Scientist: The target is a sigma-70 family RNA polymerase sigma factor from an unclassified Microbacterium, possibly just one domain: MAARSETAGTTGILNTRSEQRQAEKRRVFDPLFSRYWLPVTRHVECYLDVDAEVYEVVAQVFQIAWERLRPARPGGLTWLLRIAEGVLRDRRRRGGLREPVLDAVHKNVVTNPAEASTLDRRDVLQAMARLNERERRVVVLTYWDGLSTGEAAEVMRSRPGAVRATLRRAREKLRDALEGGSQW

The starting design is a 93-residue minibinder: DLKEEADHIIRFIKNINLDDEKDKKILEEKMKELQKLMVYIENDEASKEELKKIRKIVKEIIELLEEKGFKKNPFVIFALKYFDEKLEELIKE

The predicted pose of the binder on its target:
Amino acid sequence: MAARSETAGTTGILNTRSEQRQAEKRRVFDPLFSRYWLPVTRHVECYLDVDAEVYEVVAQVFQIAWERLRPARPGGLTWLLRIAEGVLRDRRRRGGLREPVLDAVHKNVVTNPAEASTLDRRDVLQAMARLNERERRVVVLTYWDGLSTGEAAEVMRSRPGAVRATLRRAREKLRDALEGGSQW
Amino acid sequence: DLKEEADHIIRFIKNINLDDEKDKKILEEKMKELQKLMVYIENDEASKEELKKIRKIVKEIIELLEEKGFKKNPFVIFALKYFDEKLEELIKE
């Protein structure tokens, strides 16, 4: 019987199967994208302050997600953030050592909202600068991205206990840096 | 939130790089038109007529990108299609 080769615009069974695979991927990808593109963008903005770089990274994250998507097991936010962390890490290696940009953090409280009402932007940025790279990642993942320590561990490919210990140290450093102003 | 999405859409379009200078100019023109209309969204003053105008331009940008730049970065096309669908829902309300 006649194939739908004209609709596919190509030859035979291979193109039809390729079209079916792409349609299936699209059907799974669209909800993933619509749910998470904004959270992923917000995450990347914690590390980059140049719009072109932010959206370049976000585009790369979703291109990689599209390429790696398995329709039977679509990932969620932790899977996408793991991709984002990899892209950011690769850019740091190629661009040399860069300090994370914390501008998005100054818009929101790093710790308790009631305590944030007494802090100024400079003190928050200064406190976050006291953290090492791993400590900053844990704070962003847990407080900014809203992940549990288990979910953050999944993103970081780390043990939950190690993440909890890192978070505790980060909290102590933030409290110490902010209490230096006698504001706690 | 529609304002935050509109803001990111404009930023995404600004960072598209097309190879053809003629296509770049077409995109820039459409982006300028879109930015003027997005002010209505930013101010919570967009009528259904302004939303329809925004949709028309968004669809034109989608067509340009699907023709000239889809394979390099499908992310922007997906974002624009999602935004268009959201606008359609708002117009029907």

What is the site like?

Colleague: It is a helical surface where the target's aromatic F33, W37 and Y55 and aliphatic L38, V54 and V58 mix with charged residues, including D30, R42, E45 and D51. Every structure and outcome here is a model's prediction, unverified by measurement.

Scientist: What do H8D and R11Y, in the binder's first helix, do to the strength of the complex?

Colleague: They are predicted to weaken it. Neither this variant nor the start has a reliable placement on the target, so contacts cannot say why. The start remains the running best.

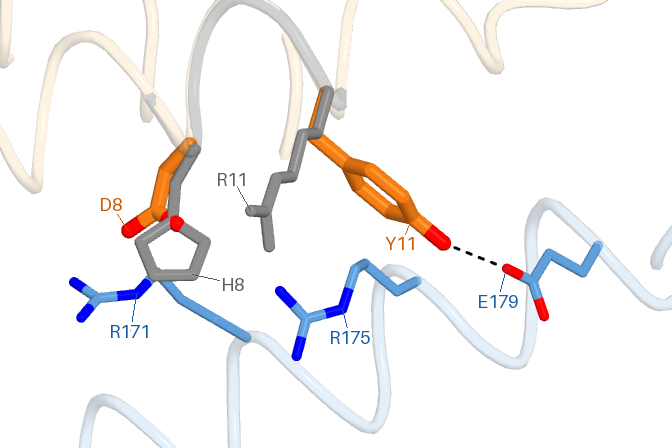
H8D and R11Y near target R171, R175 and E179, with the old binder laid onto the new pose, old side chains gray, new ones orange and target residues blue. Each close-up shows one of several predicted models, with close polar atoms joined by dashes; some don't hold up in repeat predictions, and the text doesn't count them.

Scientist: True or false: H8T alone would outperform the running best.

Colleague: True, by a large predicted margin. The binder now takes a definite position, with T8 against target W37 and L38. Small, partly nonpolar threonine may fit there where histidine cannot. H8T is carried forward.

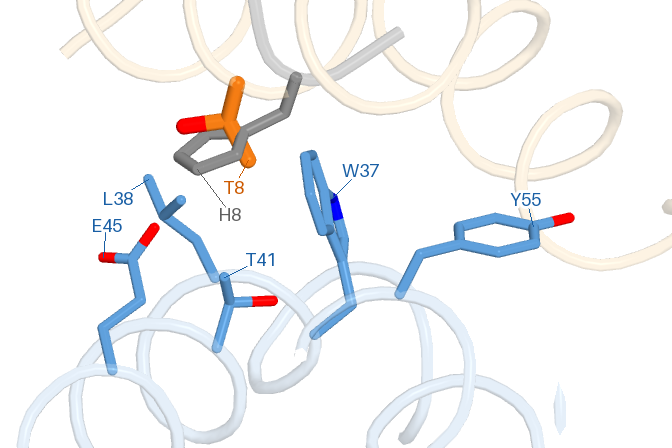
H8T with target W37, L38, T41, E45 and Y55.

Scientist: Is E4D, also in helix 1, predicted to strengthen or weaken binding?

Colleague: Neither; predicted binding stays about the same, so E4 stays. Glutamate rests on target L38 and forms a salt bridge with R42, which the shorter aspartate only grazes. Binder T8 gains a hydrogen bond to that arginine, perhaps compensating, although binder R11 also brings its positive charge close to it.

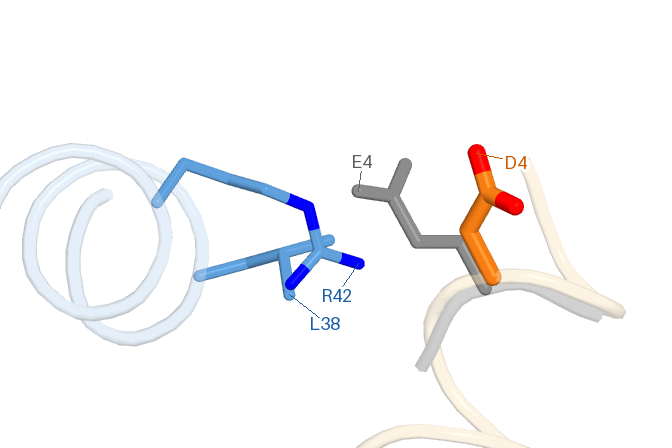
E4D with target L38 and R42.

Scientist: Would I9L in helix 1, with N73A in a loop, count as affinity-maturing?

Colleague: No, modelled affinity stays flat, and neither is kept. Leucine lies against target W37 just as isoleucine does. Alanine gives up N73's hydrogen bond to target Y55, suggesting that bond is dispensable, unless the leucine offsets its loss.

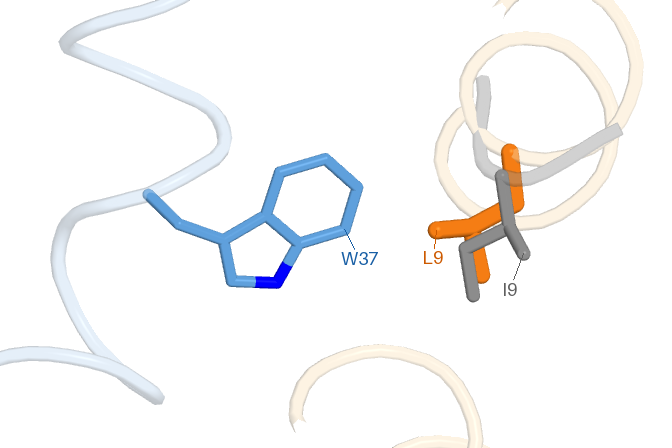
I9L with target W37.

Scientist: Is binding impaired by R11I in helix 1?

Colleague: Yes, severely, in the prediction. Binder R11 forms salt bridges with target E45 and D51 and leans on D51, despite the target's positive K107 nearby. Isoleucine cannot pair with those acids, and the binder loses its defined placement. The charge pairing appears to be an anchor, and R11 stays.

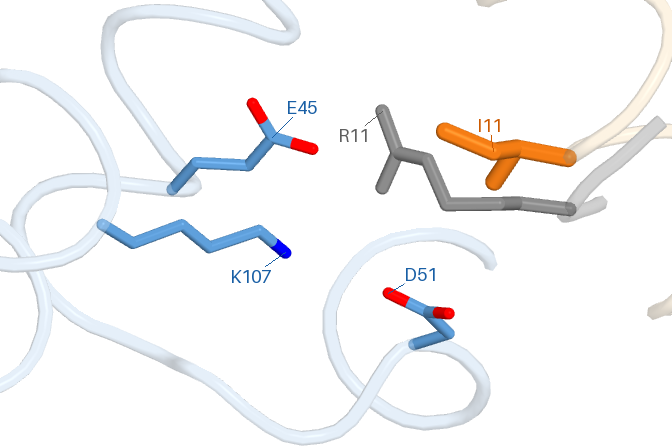
R11I laid onto the earlier design's pose, with target E45, D51 and K107.

Scientist: What do E4L and R11E together do to the complex?

Colleague: They greatly weaken predicted binding, leaving no dependable pose, and are dropped. Leucine cannot keep the salt bridge to target R42, while glutamate at 11 would face the target's acidic E45 and D51. Repulsion is plausible, but this pair doesn't separate the effects.

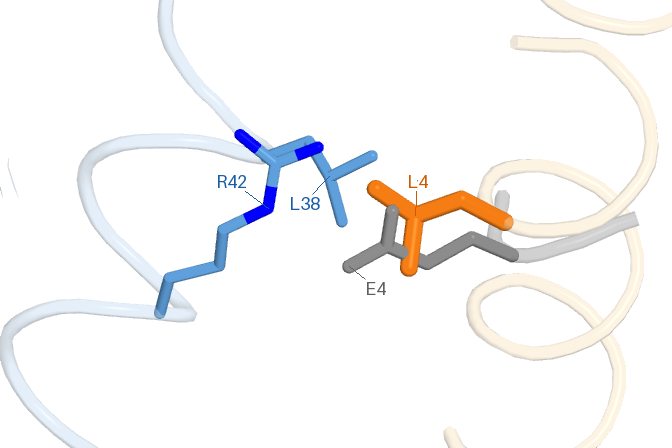
E4L laid onto the earlier design's pose, with target L38 and R42.

Scientist: True or false: E4I, with Y82R in helix 4, would beat the running best.

Colleague: False, it is expected to fall far short. The running best has E4 on target L38 and R42, and Y82 against target S34. The variant removes an acid, trades a ring for a flexible positive side chain and has no clear docking position. Either mutation could be responsible; neither is kept.

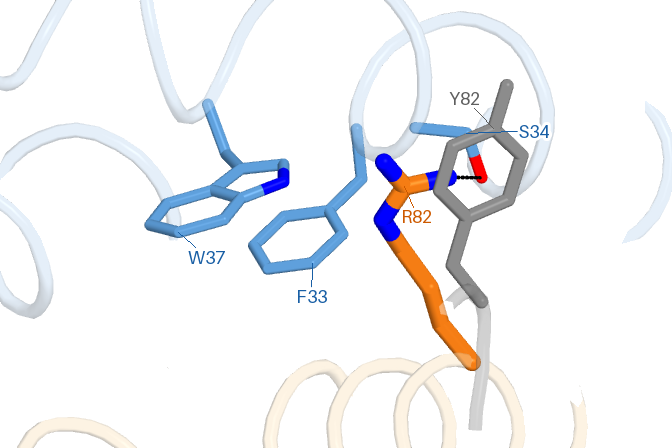
Y82R with target F33, S34 and W37.

Scientist: Is E4M with Y82E predicted to strengthen or weaken binding?

Colleague: To weaken it sharply, so both are set aside. The placement again becomes uncertain. Methionine cannot pair with target R42, and glutamate replaces the ring beside target S34 with a negative charge, but their shares of the damage are unresolved.

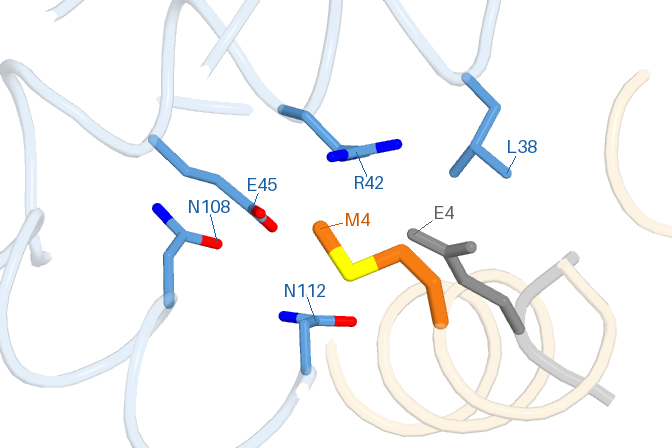
E4M with target L38, R42, E45, N108 and N112.

Scientist: Would F12Y in helix 1 and F78Y in helix 4 mature affinity?

Colleague: No, they erode computed affinity. Binder F12 nestles against target T41, V54 and Y55. Tyrosine keeps Y55, hydrogen-bonds to T41 and trades V54 for W37. At binder position 78, tyrosine keeps target F33 and adds F29 and a hydrogen bond to D30. Meanwhile, binder F75 loses target W37. The new bonds may not repay the cost of taking hydroxyls out of water. The running best stands.

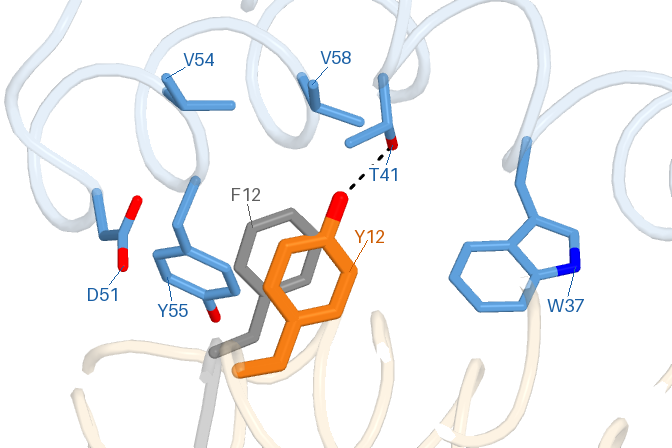
F12Y with target W37, T41, D51, V54, Y55 and V58.

Scientist: Is binding impaired by E4K with the loop mutation K72D?

Colleague: Yes, predicted binding suffers heavily, with no settled pose, and both are discarded. Lysine at 4 would put a positive charge beside target R42 in place of a salt bridge. Binder K72 only brushes target Y55, so that repulsion is the likelier explanation, though it isn't isolated.

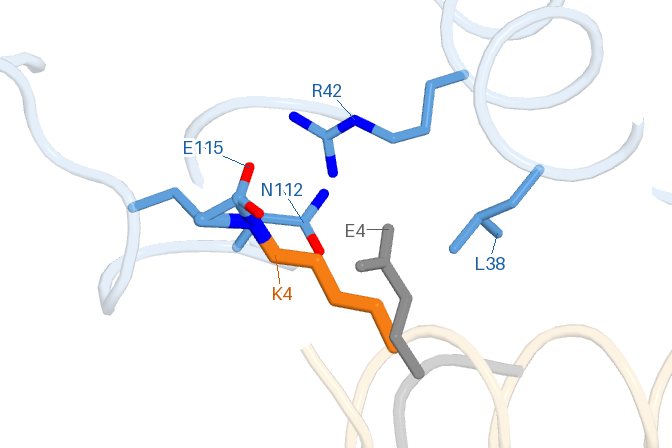
E4K with target L38, R42, N112 and E115.

Scientist: What does Y82E alone do to the strength of the complex?

Colleague: It weakens it greatly in the model, which can no longer place the binder reliably. Losing the ring against target S34 and adding an acid near target D30 may both hurt. This mutation does enough harm alone that its earlier pairing tells us little about E4M. It is not kept.

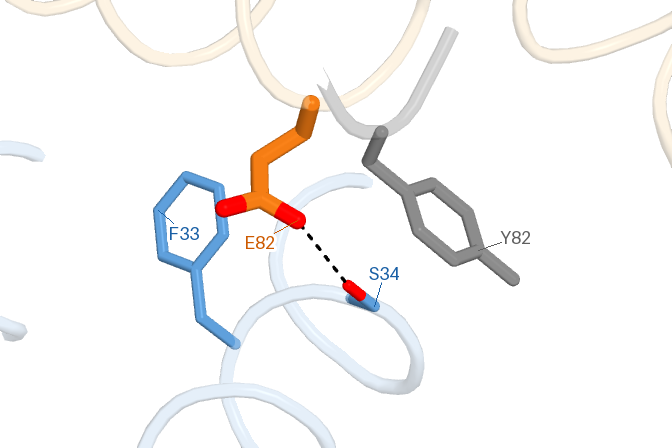
Y82E with target F33 and S34.

Scientist: True or false: D1S, at the binder's N-terminus, with Y82F would outperform the running best.

Colleague: True, it is predicted to bind better, and both are carried forward. Position 1 makes no lasting target contact either way. Where Y82 meets only target S34, F82 also lies against D30 and F33. Binder T8 gains a hydrogen bond to target R42, with binder R11 now near that like charge. A ring without its hydroxyl may sit more snugly, though D1S could contribute.

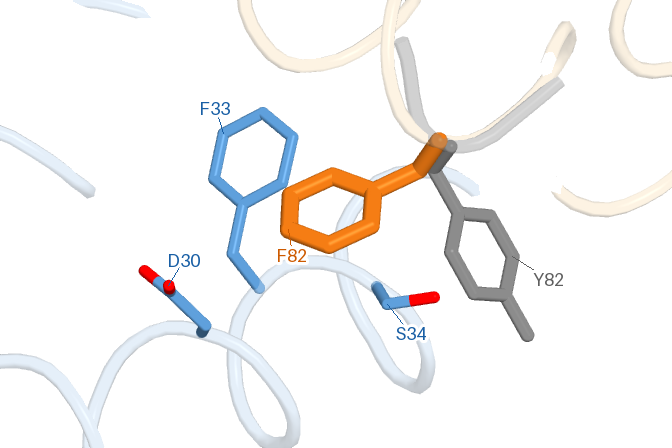
Y82F with target D30, F33 and S34.

Scientist: Are E5L and F12M, both in helix 1, predicted to strengthen or weaken binding?

Colleague: To weaken it a great deal, so neither stays. Binder E5 lies along target W37, and F12 against target T41, V54 and Y55; the variant has no trustworthy pose. Flexible methionine may be a poor substitute for a rigid ring, but losing the glutamate could matter too.

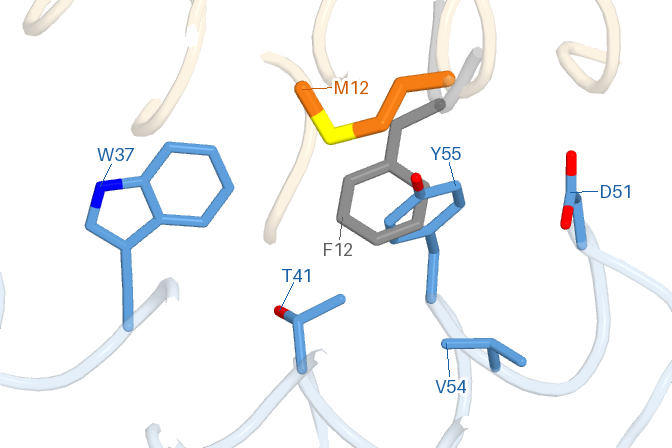
F12M with target W37, T41, D51, V54 and Y55.

Scientist: Would F75L with F78Y, both in helix 4, be an affinity-maturing change?

Colleague: Yes, predicted affinity improves, and this becomes the running best. L75 keeps the phenylalanine's contacts with target F33, Y55, V58 and A59 but lets go of W37. Y78 rests on target F33 as F78 does, and binder R11 comes near the target's like-charged K107. These contacts don't readily explain the gain, though leucine may fit more comfortably. F78Y also appears in a losing variant, so its own effect is unclear.

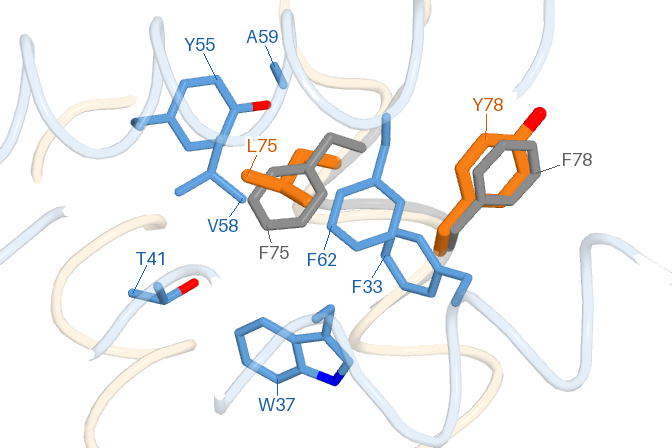
F75L and F78Y with target residues including F33, W37, Y55, V58 and A59.

Scientist: Is binding impaired by F12W?

Colleague: No, it is predicted to be preserved. The larger ring keeps target T41 and Y55 and exchanges V54 for W37. Binder V76 gains a backbone hydrogen bond to target Y55, and binder K86 bonds to the backbone of target S34, while binder N15 loses target A52. The changes seem to cancel, and F12 stays.

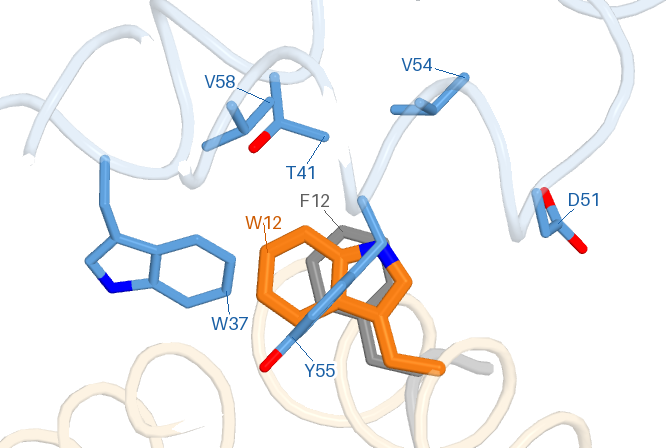
F12W with target W37, T41, D51, V54, Y55 and V58.

Scientist: What do the loop mutations A46P and N73D do to the complex?

Colleague: They weaken predicted binding and are not kept. Position 46 has no persistent target contact before or after, and in this background both asparagine and aspartate at 73 merely skim target Y55. The contacts don't explain the loss; proline's backbone constraint or the added charge might.

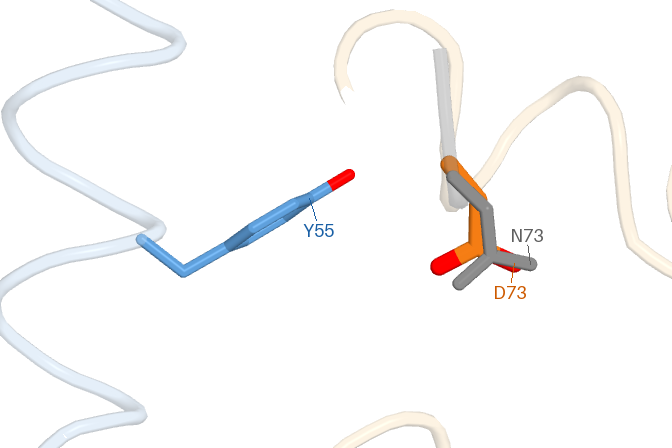
N73D with target Y55.

Scientist: Which design is best overall?

Colleague: The one carrying D1S, H8T, F75L, F78Y and Y82F. It has a confidently modelled interface and is predicted to bind far better than the start: SLKEEADTIIRFIKNINLDDEKDKKILEEKMKELQKLMVYIENDEASKEELKKIRKIVKEIIELLEEKGFKKNPLVIYALKFFDEKLEELIKE

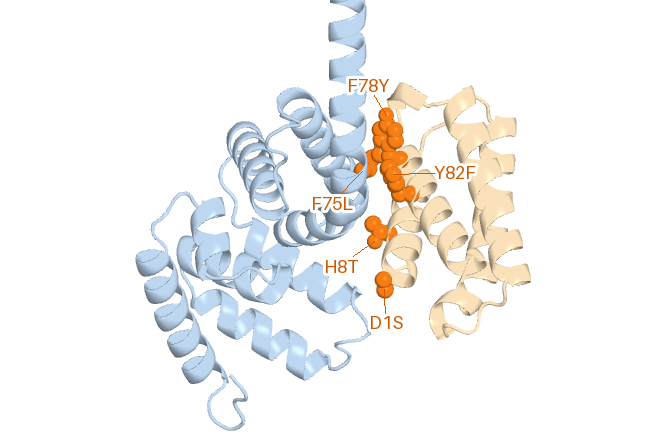
The whole final complex, with the target pale blue, the binder pale orange and side chains that differ from the start as orange spheres.

Scientist: So what does this target want from a binder?

Colleague: The predictions favor an interface carried by binder helices 1 and 4. On helix 1, they favor a small threonine at 8 against target W37 and L38, arginine at 11 for target E45 and D51, and phenylalanine or tryptophan at 12 against target T41 and Y55. Binder E5 and I9 add packing on target W37, and binder N15 on target D51 and A52.

On helix 4, they favor a largely nonpolar face: leucine at 75 against target F33, Y55, V58 and A59, an aromatic ring at 78 and phenylalanine at 82 around target F33, with binder V76 and A79 filling in.

The clearest things to avoid are losing the positive charge at binder position 11 and putting an acid at 82. Keeping an acid at 4 looks prudent, although the nonacidic replacements all come paired with other mutations, and E4 is not among the final design's contacts.